# Nanobody substitutions at the surface of a TfoX C-terminal domain

The target was a bacterial TfoX C-terminal domain-containing protein, possibly a single domain of a longer chain. Its site combined helices and loops, with acidic side chains beside hydrophobic ones.

Target sequence: MKISDMRGLGPKSSERLSAVGIDTAEKLEEIGAVAAYRLLSDAFPDWVSPNALWGMQAALMEIDWRQLPRELKDQLLDELES

Starting nanobody (VHH): EVQLVESGGGVVQPGRSLRLSCAASGFTDSFRAMHWVRQAPGKGLEWIGSIGRLGNKYYNPSLKSLVTISRDDSTNTLYLQMNSLRAEDTAIYYCARFGPGGGPPGMAYWGKGTLVTVSS

Predicted complex (target, then binder):
Amino acid sequence: MKISDMRGLGPKSSERLSAVGIDTAEKLEEIGAVAAYRLLSDAFPDWVSPNALWGMQAALMEIDWRQLPRELKDQLLDELES
Amino acid sequence: EVQLVESGGGVVQPGRSLRLSCAASGFTDSFRAMHWVRQAPGKGLEWIGSIGRLGNKYYNPSLKSLVTISRDDSTNTLYLQMNSLRAEDTAIYYCARFGPGGGPPGMAYWGKGTLVTVSS
Repeated sequence: MKISDMRGLGPKSSERLSAVGIDTAEKLEEIGAVAAYRLLSDAFPDWVSPNALWGMQAALMEIDWRQLPRELKDQLLDELES
Repeated sequence: EVQLVESGGGVVQPGRSLRLSCAASGFTDSFRAMHWVRQAPGKGLEWIGSIGRLGNKYYNPSLKSLVTISRDDSTNTLYLQMNSLRAEDTAIYYCARFGPGGGPPGMAYWGKGTLVTVSS
């Protein structure tokens, strides 16, 4: 499944994720949203918005990013700091 | 016709375990992300956890040590294993999957729910 076919992710997300070796939904699910966010932050420093992290996690769960549970958002931020 | 049916609820004693099931039928694209949500009396909806299309699991951190989500692909059935049940786990338990257009605070497709009562 292509990244651009995922709910809430589009051509720009697909291009940037492919540039860091994440070119399928399966690879994104395997590595996880936090690790993908770190790779994107290193490669594209201008793309360091928390919205990118929320977008990837919500895509993996097939929900709108505005519906992400607050508890999960807190967990993702804690994971990012470790 | 698409349908989600929860089952396995009932009255259980504190400290016991319970396994809930969610049978999915009528969907042409089985193996999508699915979610468990509960609502205790007088409270709002609380997200329990989710399983992704490829089987990755995501849990509410406050419940992670008490619950396990699994899916049986052969029967298109989602499970919620709950251990060490407490009175505060008394709630209606729903399964859900996301639908097009992102609906209200719930998921687009919901089951009717199954009641779990934890009481001595």

Numbering is sequential along each chain and follows no antibody scheme. In the starting design, which served as the first lead, CDR1 lay against target Met61 and Glu62, CDR2 reached Glu26 and Glu29, and CDR3 met Arg7, Glu62 and Ile63. All structures and binding effects here are computational predictions that only experiments could confirm.

## CDR1 and CDR3 around target Glu62

The first candidate carried Ala33→Lys in CDR1, where alanine rested against target Met61 and Glu62 and hydrogen-bonded to Glu62 through its backbone. The substitution was predicted to weaken binding greatly. The nanobody could no longer be placed reliably on the target, perhaps because a long, charged side chain did not fit this close contact.

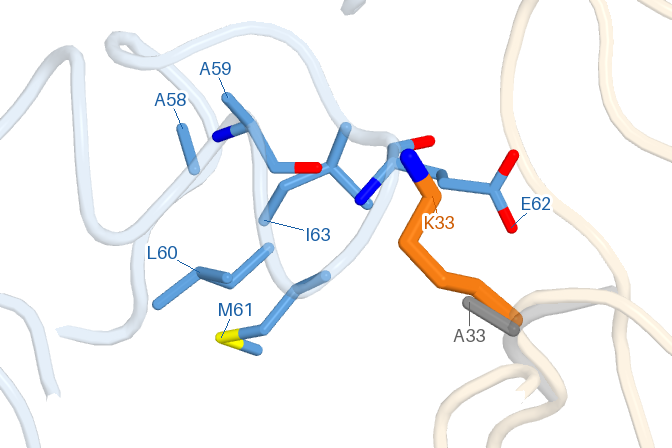
Ala33→Lys laid onto the earlier design's pose, with the old side chain in gray, the new one in orange and target residues Ala58 through Ile63 in blue. In every panel, a dashed line is a polar contact in that particular model; the text counts only contacts that most of the models share.

Phe98→Trp enlarged a CDR3 ring that touched target Arg7, Glu62 and Ile63. It was predicted to be neutral and was not kept. Tryptophan retained Arg7 and Glu62 but lost Ile63, so the extra ring area apparently added nothing useful.

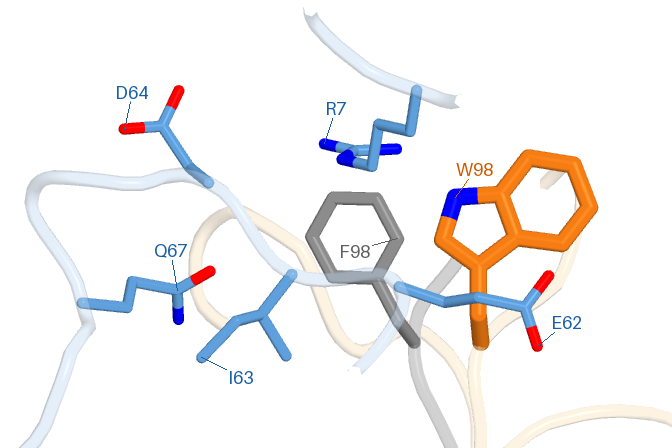
Phe98→Trp beside target Arg7, Glu62, Ile63, Asp64 and Gln67.

Ala33→Asn put a polar amide in place of the alanine against target Met61 and Glu62. This candidate scored far below the current lead, still the starting design. Again no reliable binding arrangement emerged, suggesting that even an uncharged side chain of modest size could be too large or too polar here.

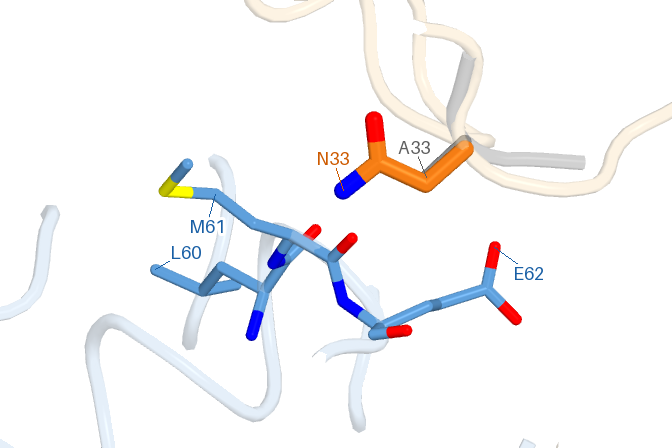
Ala33→Asn laid onto the earlier design's pose, with target Leu60, Met61 and Glu62.

## CDR2 and the neighbouring loops

Gly52→Leu in CDR2 came together with Met107→Leu in CDR3. Gly52 only grazed target Glu29 and Leu60, and Met107 had no consistent contact. The pair was predicted to strengthen binding greatly and became the current lead.

Leu52 lay against target Glu29, Leu60 and Met61, while Leu107 made no consistent contact at this stage. Binder Tyr58 gained target Leu72, and both it and binder Trp47 lost Met61. Leu52 plausibly filled a hydrophobic gap left by glycine, although neither substitution was tested alone.

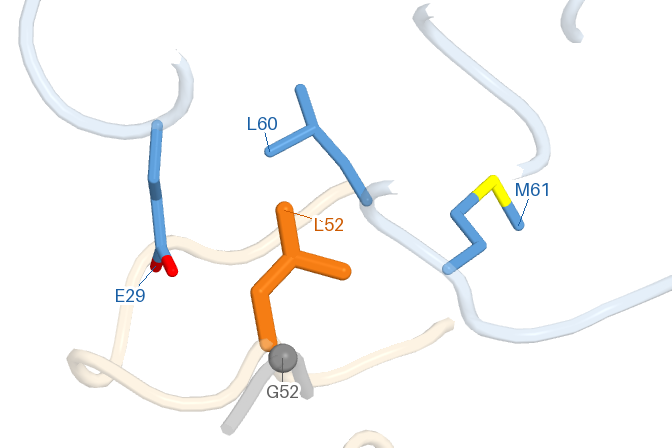
Gly52→Leu with target Glu29, Leu60 and Met61.

Pro104→Asp replaced a CDR3 proline that brushed target Arg7. Predicted binding was essentially unchanged, and proline stayed. The aspartate formed no salt bridge with Arg7 and found no other lasting partner.

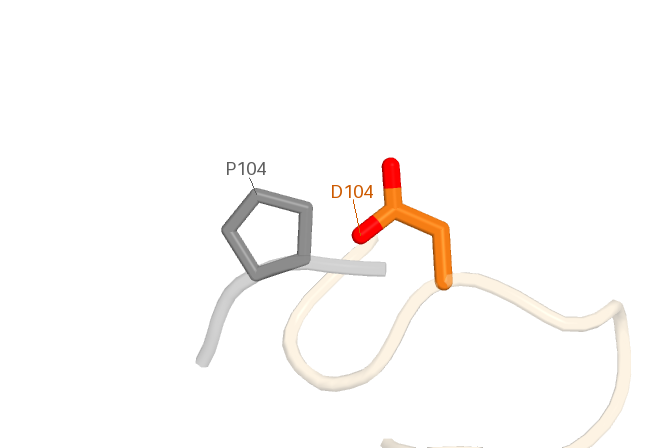
Pro104→Asp with the old binder laid onto the new pose and no target residue close enough to draw.

Arg32→Lys altered a CDR1 residue that lay against target Glu62 and formed a salt bridge with it. The candidate scored level with the current lead and was not adopted. Lysine preserved these interactions, suggesting that either positive side chain could serve.

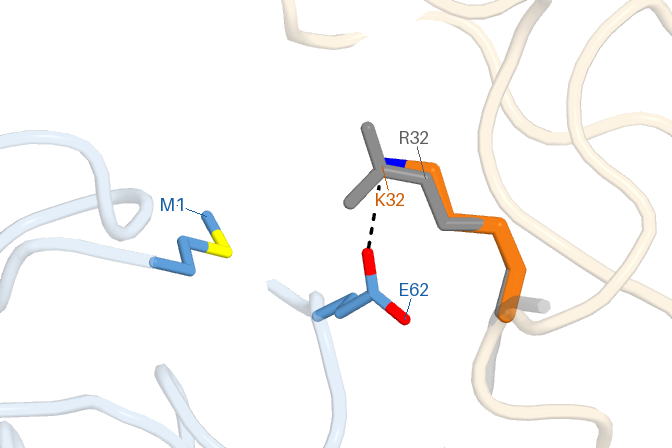
Arg32→Lys near target Met1 and Glu62.

Asn56→Thr changed a CDR2 residue that touched target Glu29, hydrogen-bonded to it through the binder backbone, and also bonded to the glutamate's backbone. The substitution was predicted to be beneficial and was carried forward. Threonine kept the packing and the bond from its own backbone, but now bonded to the Glu29 side chain in place of its backbone. A short, branched residue may have presented its hydroxyl well to the carboxylate.

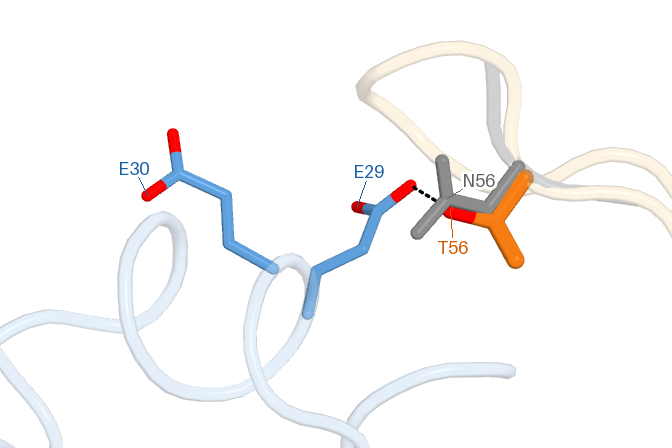
Asn56→Thr beside target Glu29 and Glu30.

The next candidate combined Thr56→Glu, at that same contact with target Glu29, and Gly99→Pro, at a CDR3 position that skimmed target Glu62. It was a far poorer predicted binder than the current lead.

Glu56 had no stable contact, and Pro99 only grazed target Arg7. Binder Leu52 lost Glu29, and Leu54 lost its packing on Glu26 and its backbone bond to Glu29, although binder Arg53 gained a salt bridge to Glu29. Repulsion between glutamates may have displaced CDR2, but the proline could also have contributed.

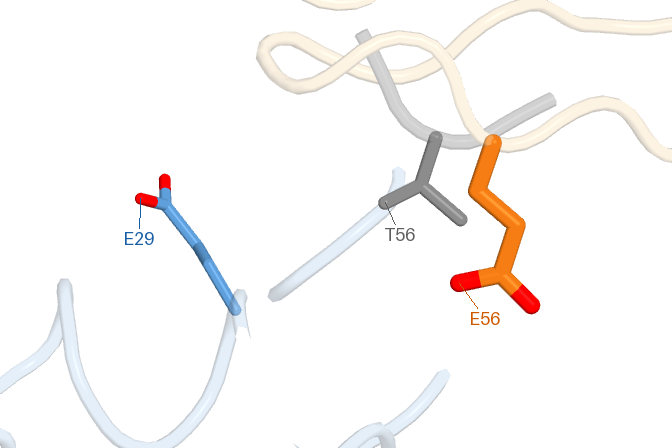
Thr56→Glu with target Glu29.

## The CDR3 loop

Pro105→Phe replaced a CDR3 residue with no consistent target contact. The candidate scored above the current lead and took its place.

Phe105 lay against target Gln67, and its backbone hydrogen-bonded to Gln67 and to the backbone of Asp64. The backbone of binder Gly106 gained a bond to target Arg7, and binder Trp47 regained Met61. In exchange, binder Tyr59 lost a backbone bond to target Gln75, and Phe98 lost target Ile63. Removing proline frees a backbone NH and relaxes the chain, which probably helped the loop settle while the ring added contact.

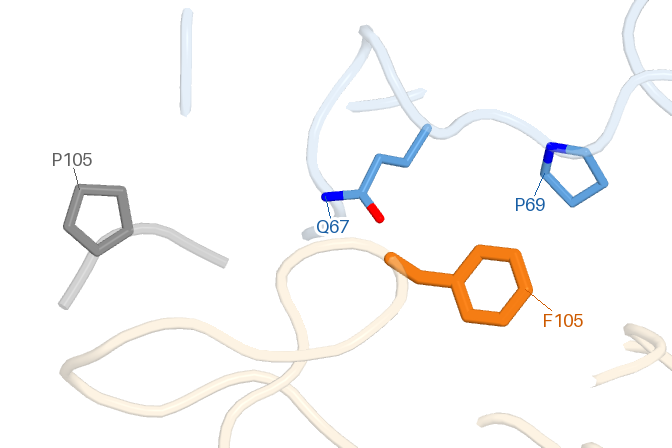
Pro105→Phe with the old binder laid onto the new pose, beside target Gln67 and Pro69.

Gly106→Asn added a side chain to the adjacent glycine, whose backbone bonded to target Arg7. It was predicted to be deleterious. Asn106 made only glancing contact with target Arg7, Asp64 and Gln67. Binder Phe105 lost its backbone bond to Asp64, and binder His35 lost contact with Ile63. The loop may have needed a conformation that glycine adopts most easily.

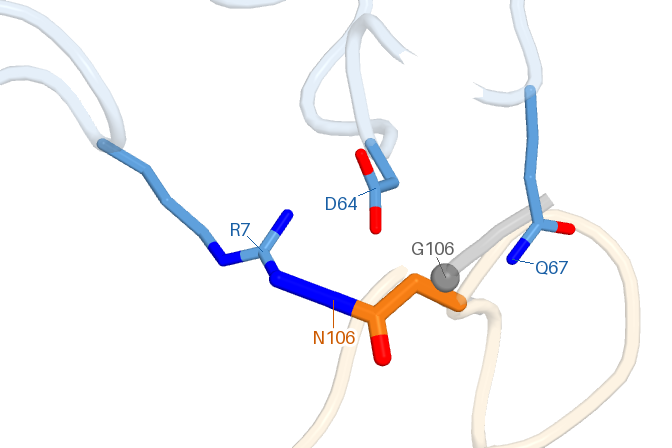
Gly106→Asn among target Arg7, Asp64 and Gln67.

## The surface around target Met61 and Glu62

Ala33→Gly removed the methyl group that sat against target Met61 and Glu62. Binding was predicted to weaken. The backbone bond to Glu62 survived, but the packing disappeared. Together with the lysine and asparagine results, this suggested a space suited to about one methyl group.

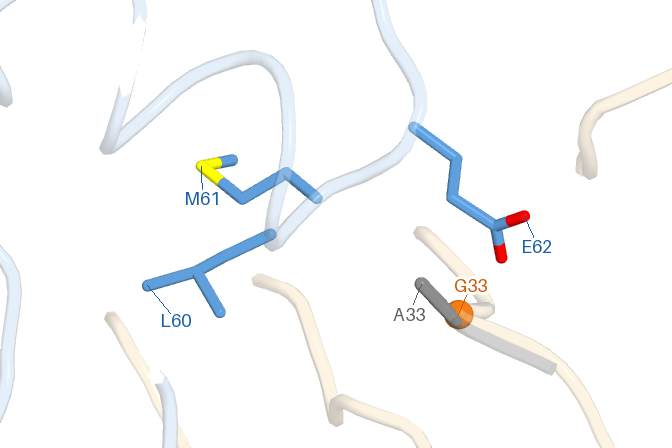
Ala33→Gly beside target Leu60, Met61 and Glu62.

Arg32→Lys was tried again on the current lead, where arginine still touched target Glu62 and paired with its charge. The predicted effect was neutral, so arginine remained. Lysine kept the salt bridge without the packing, which implied that charge mattered more.

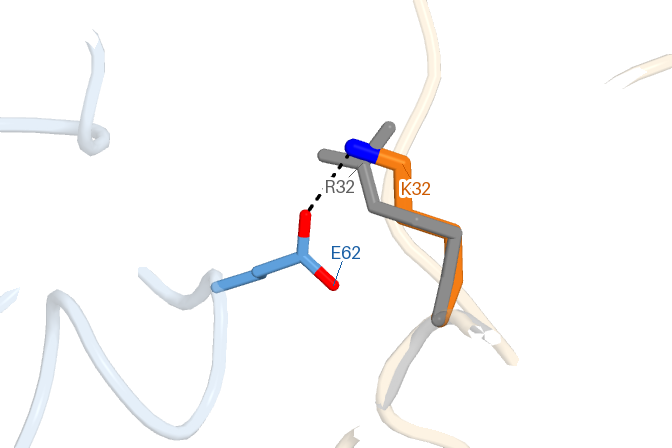
Arg32→Lys with target Glu62.

His35→Val in CDR1 was paired with Tyr58→Asn in CDR2. The histidine had hydrogen-bonded to the backbone of target Met61 and touched Met61 and Ile63, while the tyrosine lay against target Gln57 and Leu72. The combination was predicted to be strongly deleterious.

Val35 had no lasting contact, Asn58 hydrogen-bonded to Gln57 and still touched Leu72, and binder Phe105 lost its backbone bond to target Asp64. Losing the histidine's interactions was a plausible cause, but could not be separated from losing the tyrosine ring.

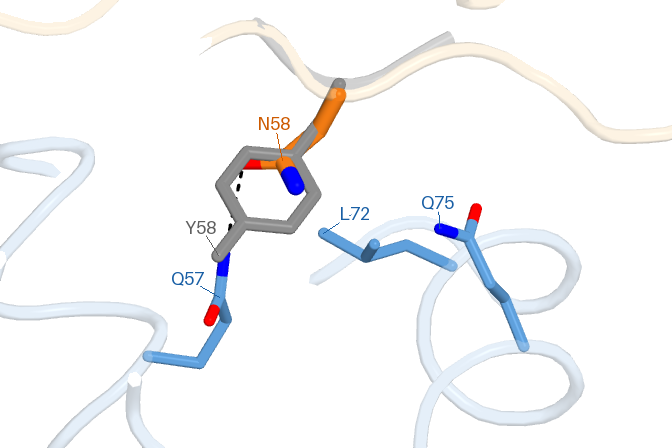
Tyr58→Asn near target Gln57, Leu72 and Gln75.

Leu52→Glu and Phe98→Met changed the leucine against target Glu29, Leu60 and Met61 and the ring against target Arg7 and Glu62. This candidate scored below the current lead. Glu52 kept Leu60 and Met61 but lost Glu29, while Met98 retained the phenylalanine's partners. A carboxylate between hydrophobic residues and another acid was probably unfavorable, though methionine may have carried its own cost.

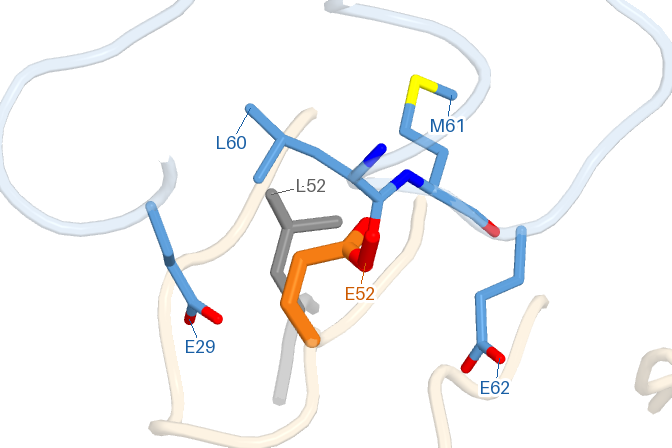
Leu52→Glu with target Glu29, Leu60, Met61 and Glu62.

Asp29→Glu, in the binder's CDR1, lengthened a side chain with no regular target contact. It made no appreciable difference to predicted binding and was not retained. The new glutamate also found no partner, consistent with a position outside the interface.

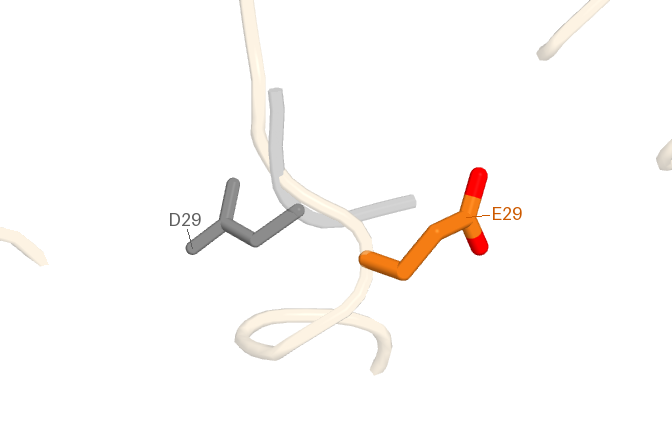
Binder Asp29→Glu, with no target residue near enough to be shown.

Leu52→Tyr was combined with Gly106→Glu, altering the residue against target Glu29, Leu60 and Met61 and the one whose backbone bonded to target Arg7. The result was a much poorer predicted binder.

Tyr52 kept the leucine's partners and added a hydrogen bond to target Gln57, whereas Glu106 lost the Arg7 bond and merely brushed Gln67. Binder Tyr58 traded target Gln57 for Leu76, target Ile63 met binder Phe98 instead of His35, and binder Trp47 lost Met61. The earlier asparagine result made the loss of Gly106 a likely contributor, and the bulkier tyrosine may also have shifted the interface.

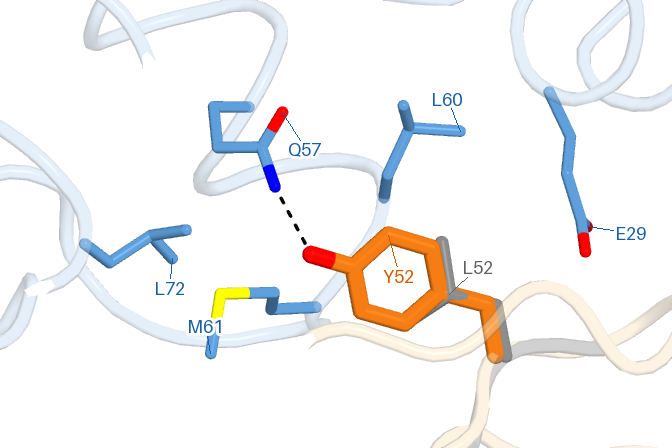
Leu52→Tyr among target Glu29, Gln57, Leu60, Met61 and Leu72.

Ala33→Leu and Tyr58→Phe enlarged the alanine at target Met61 and Glu62 and removed the hydroxyl from the ring at target Gln57 and Leu72. Together they were predicted to weaken binding.

Both new residues kept those packing partners, but position 33 lost its backbone bond to Glu62. Binder Arg32 lost its salt bridge and packing with Glu62, and His35 lost target Ile63, although Phe105 gained target Pro69. Leucine may have pushed CDR1 away, while the effect of Phe58 alone remained unknown.

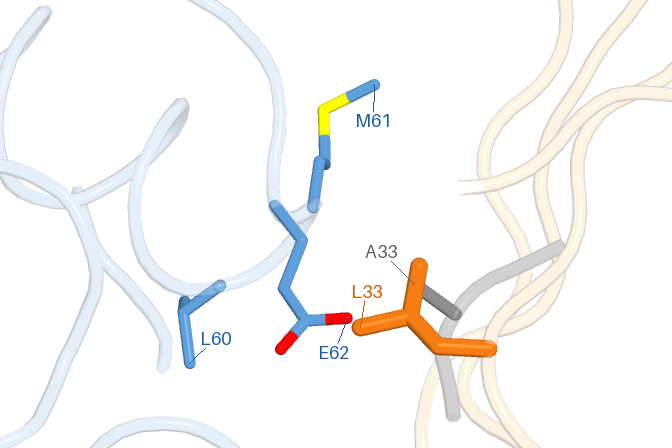
Ala33→Leu beside target Leu60, Met61 and Glu62.

## The CDR2 tip near target Glu26

Arg53→Leu in CDR2 came with Gly103→Leu in CDR3. In the current lead, the arginine only skimmed target Met1, Glu26 and Glu29, and the glycine scarcely reached target Gln67. The pair was predicted to be deleterious.

Leu53 lay against Glu26 and made a backbone hydrogen bond to Glu29, while Leu103 had no stable contact. These contacts did not explain the decline. Losing a positive charge near acids, or flexibility in CDR3, might have been responsible.

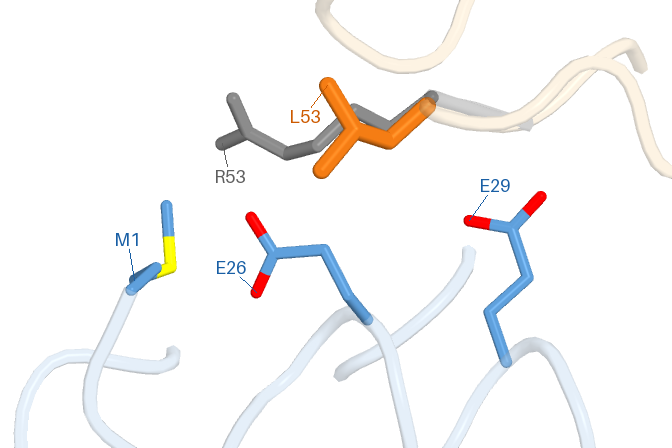
Arg53→Leu with target Met1, Glu26 and Glu29.

Leu54→Arg replaced a CDR2 residue that touched target Glu26 and Glu29 and bonded to Glu29 through its backbone. It scored about the same as the current lead and was not kept. Arginine reproduced those contacts without forming a salt bridge, so the backbone may have mattered more here than the charge.

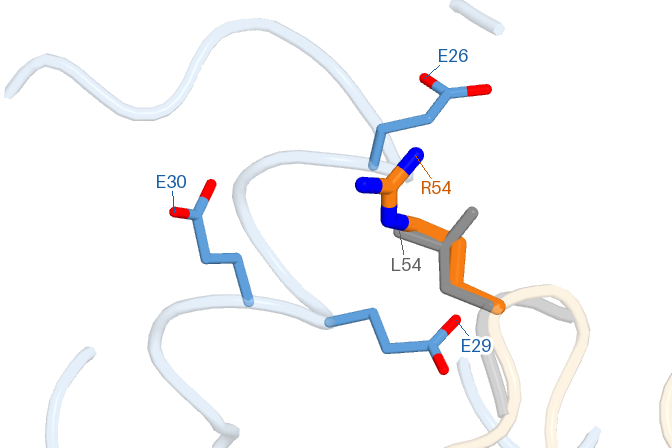
Leu54→Arg near target Glu26, Glu29 and Glu30.

## The whole interface

The best design overall carried Gly52→Leu, Asn56→Thr, Pro105→Phe and Met107→Leu, and was a far better predicted binder than the starting nanobody. Its interface was modelled with confidence, and in it Leu107 touched target Ile63.

Final sequence: EVQLVESGGGVVQPGRSLRLSCAASGFTDSFRAMHWVRQAPGKGLEWIGSILRLGTKYYNPSLKSLVTISRDDSTNTLYLQMNSLRAEDTAIYYCARFGPGGGPFGLAYWGKGTLVTVSS

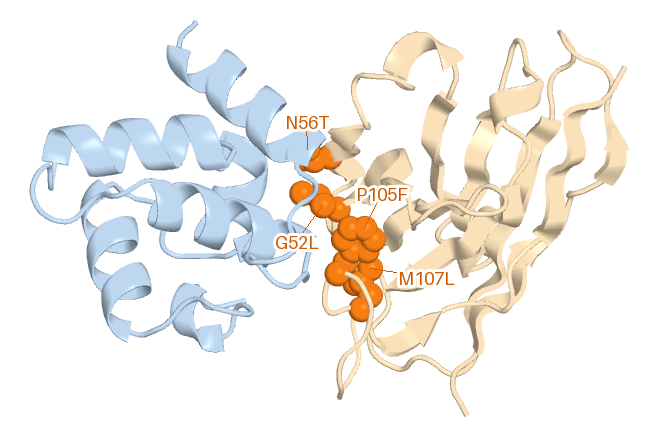
The whole final complex, with the target in pale blue, the binder in pale orange and side chains that differ from the start as orange spheres.

Around target Met61 and Glu62, the predictions favored a close fit: alanine at binder position 33, a positive arginine or lysine at 32, and phenylalanine or tryptophan at 98. Leu52, His35 and Tyr58 also appeared worth preserving, although that evidence came from paired substitutions. Binder framework residues Trp47, Asn60 and Pro61 extended the interface over target Pro69, Glu71, Leu72 and Gln75, but were never varied.

At target Glu29, the favored arrangement combined CDR2 backbone hydrogen bonds with a threonine hydroxyl at binder position 56. At target Arg7, Asp64 and Gln67, it relied largely on the CDR3 backbone, with phenylalanine at 105 and glycine at 106. Binder positions 29, 54 and 104 tolerated the substitutions tried.

The predictions argued against enlarging or shrinking Ala33 and against adding a side chain at 106. Less directly, they disfavored acids at 52 or 56, beside target Glu29. Added positive charge brought no predicted gain at 33 or 54 despite the acidic site, so the overall preference was for well-fitted side chains that let the loop backbones reach their hydrogen-bond partners.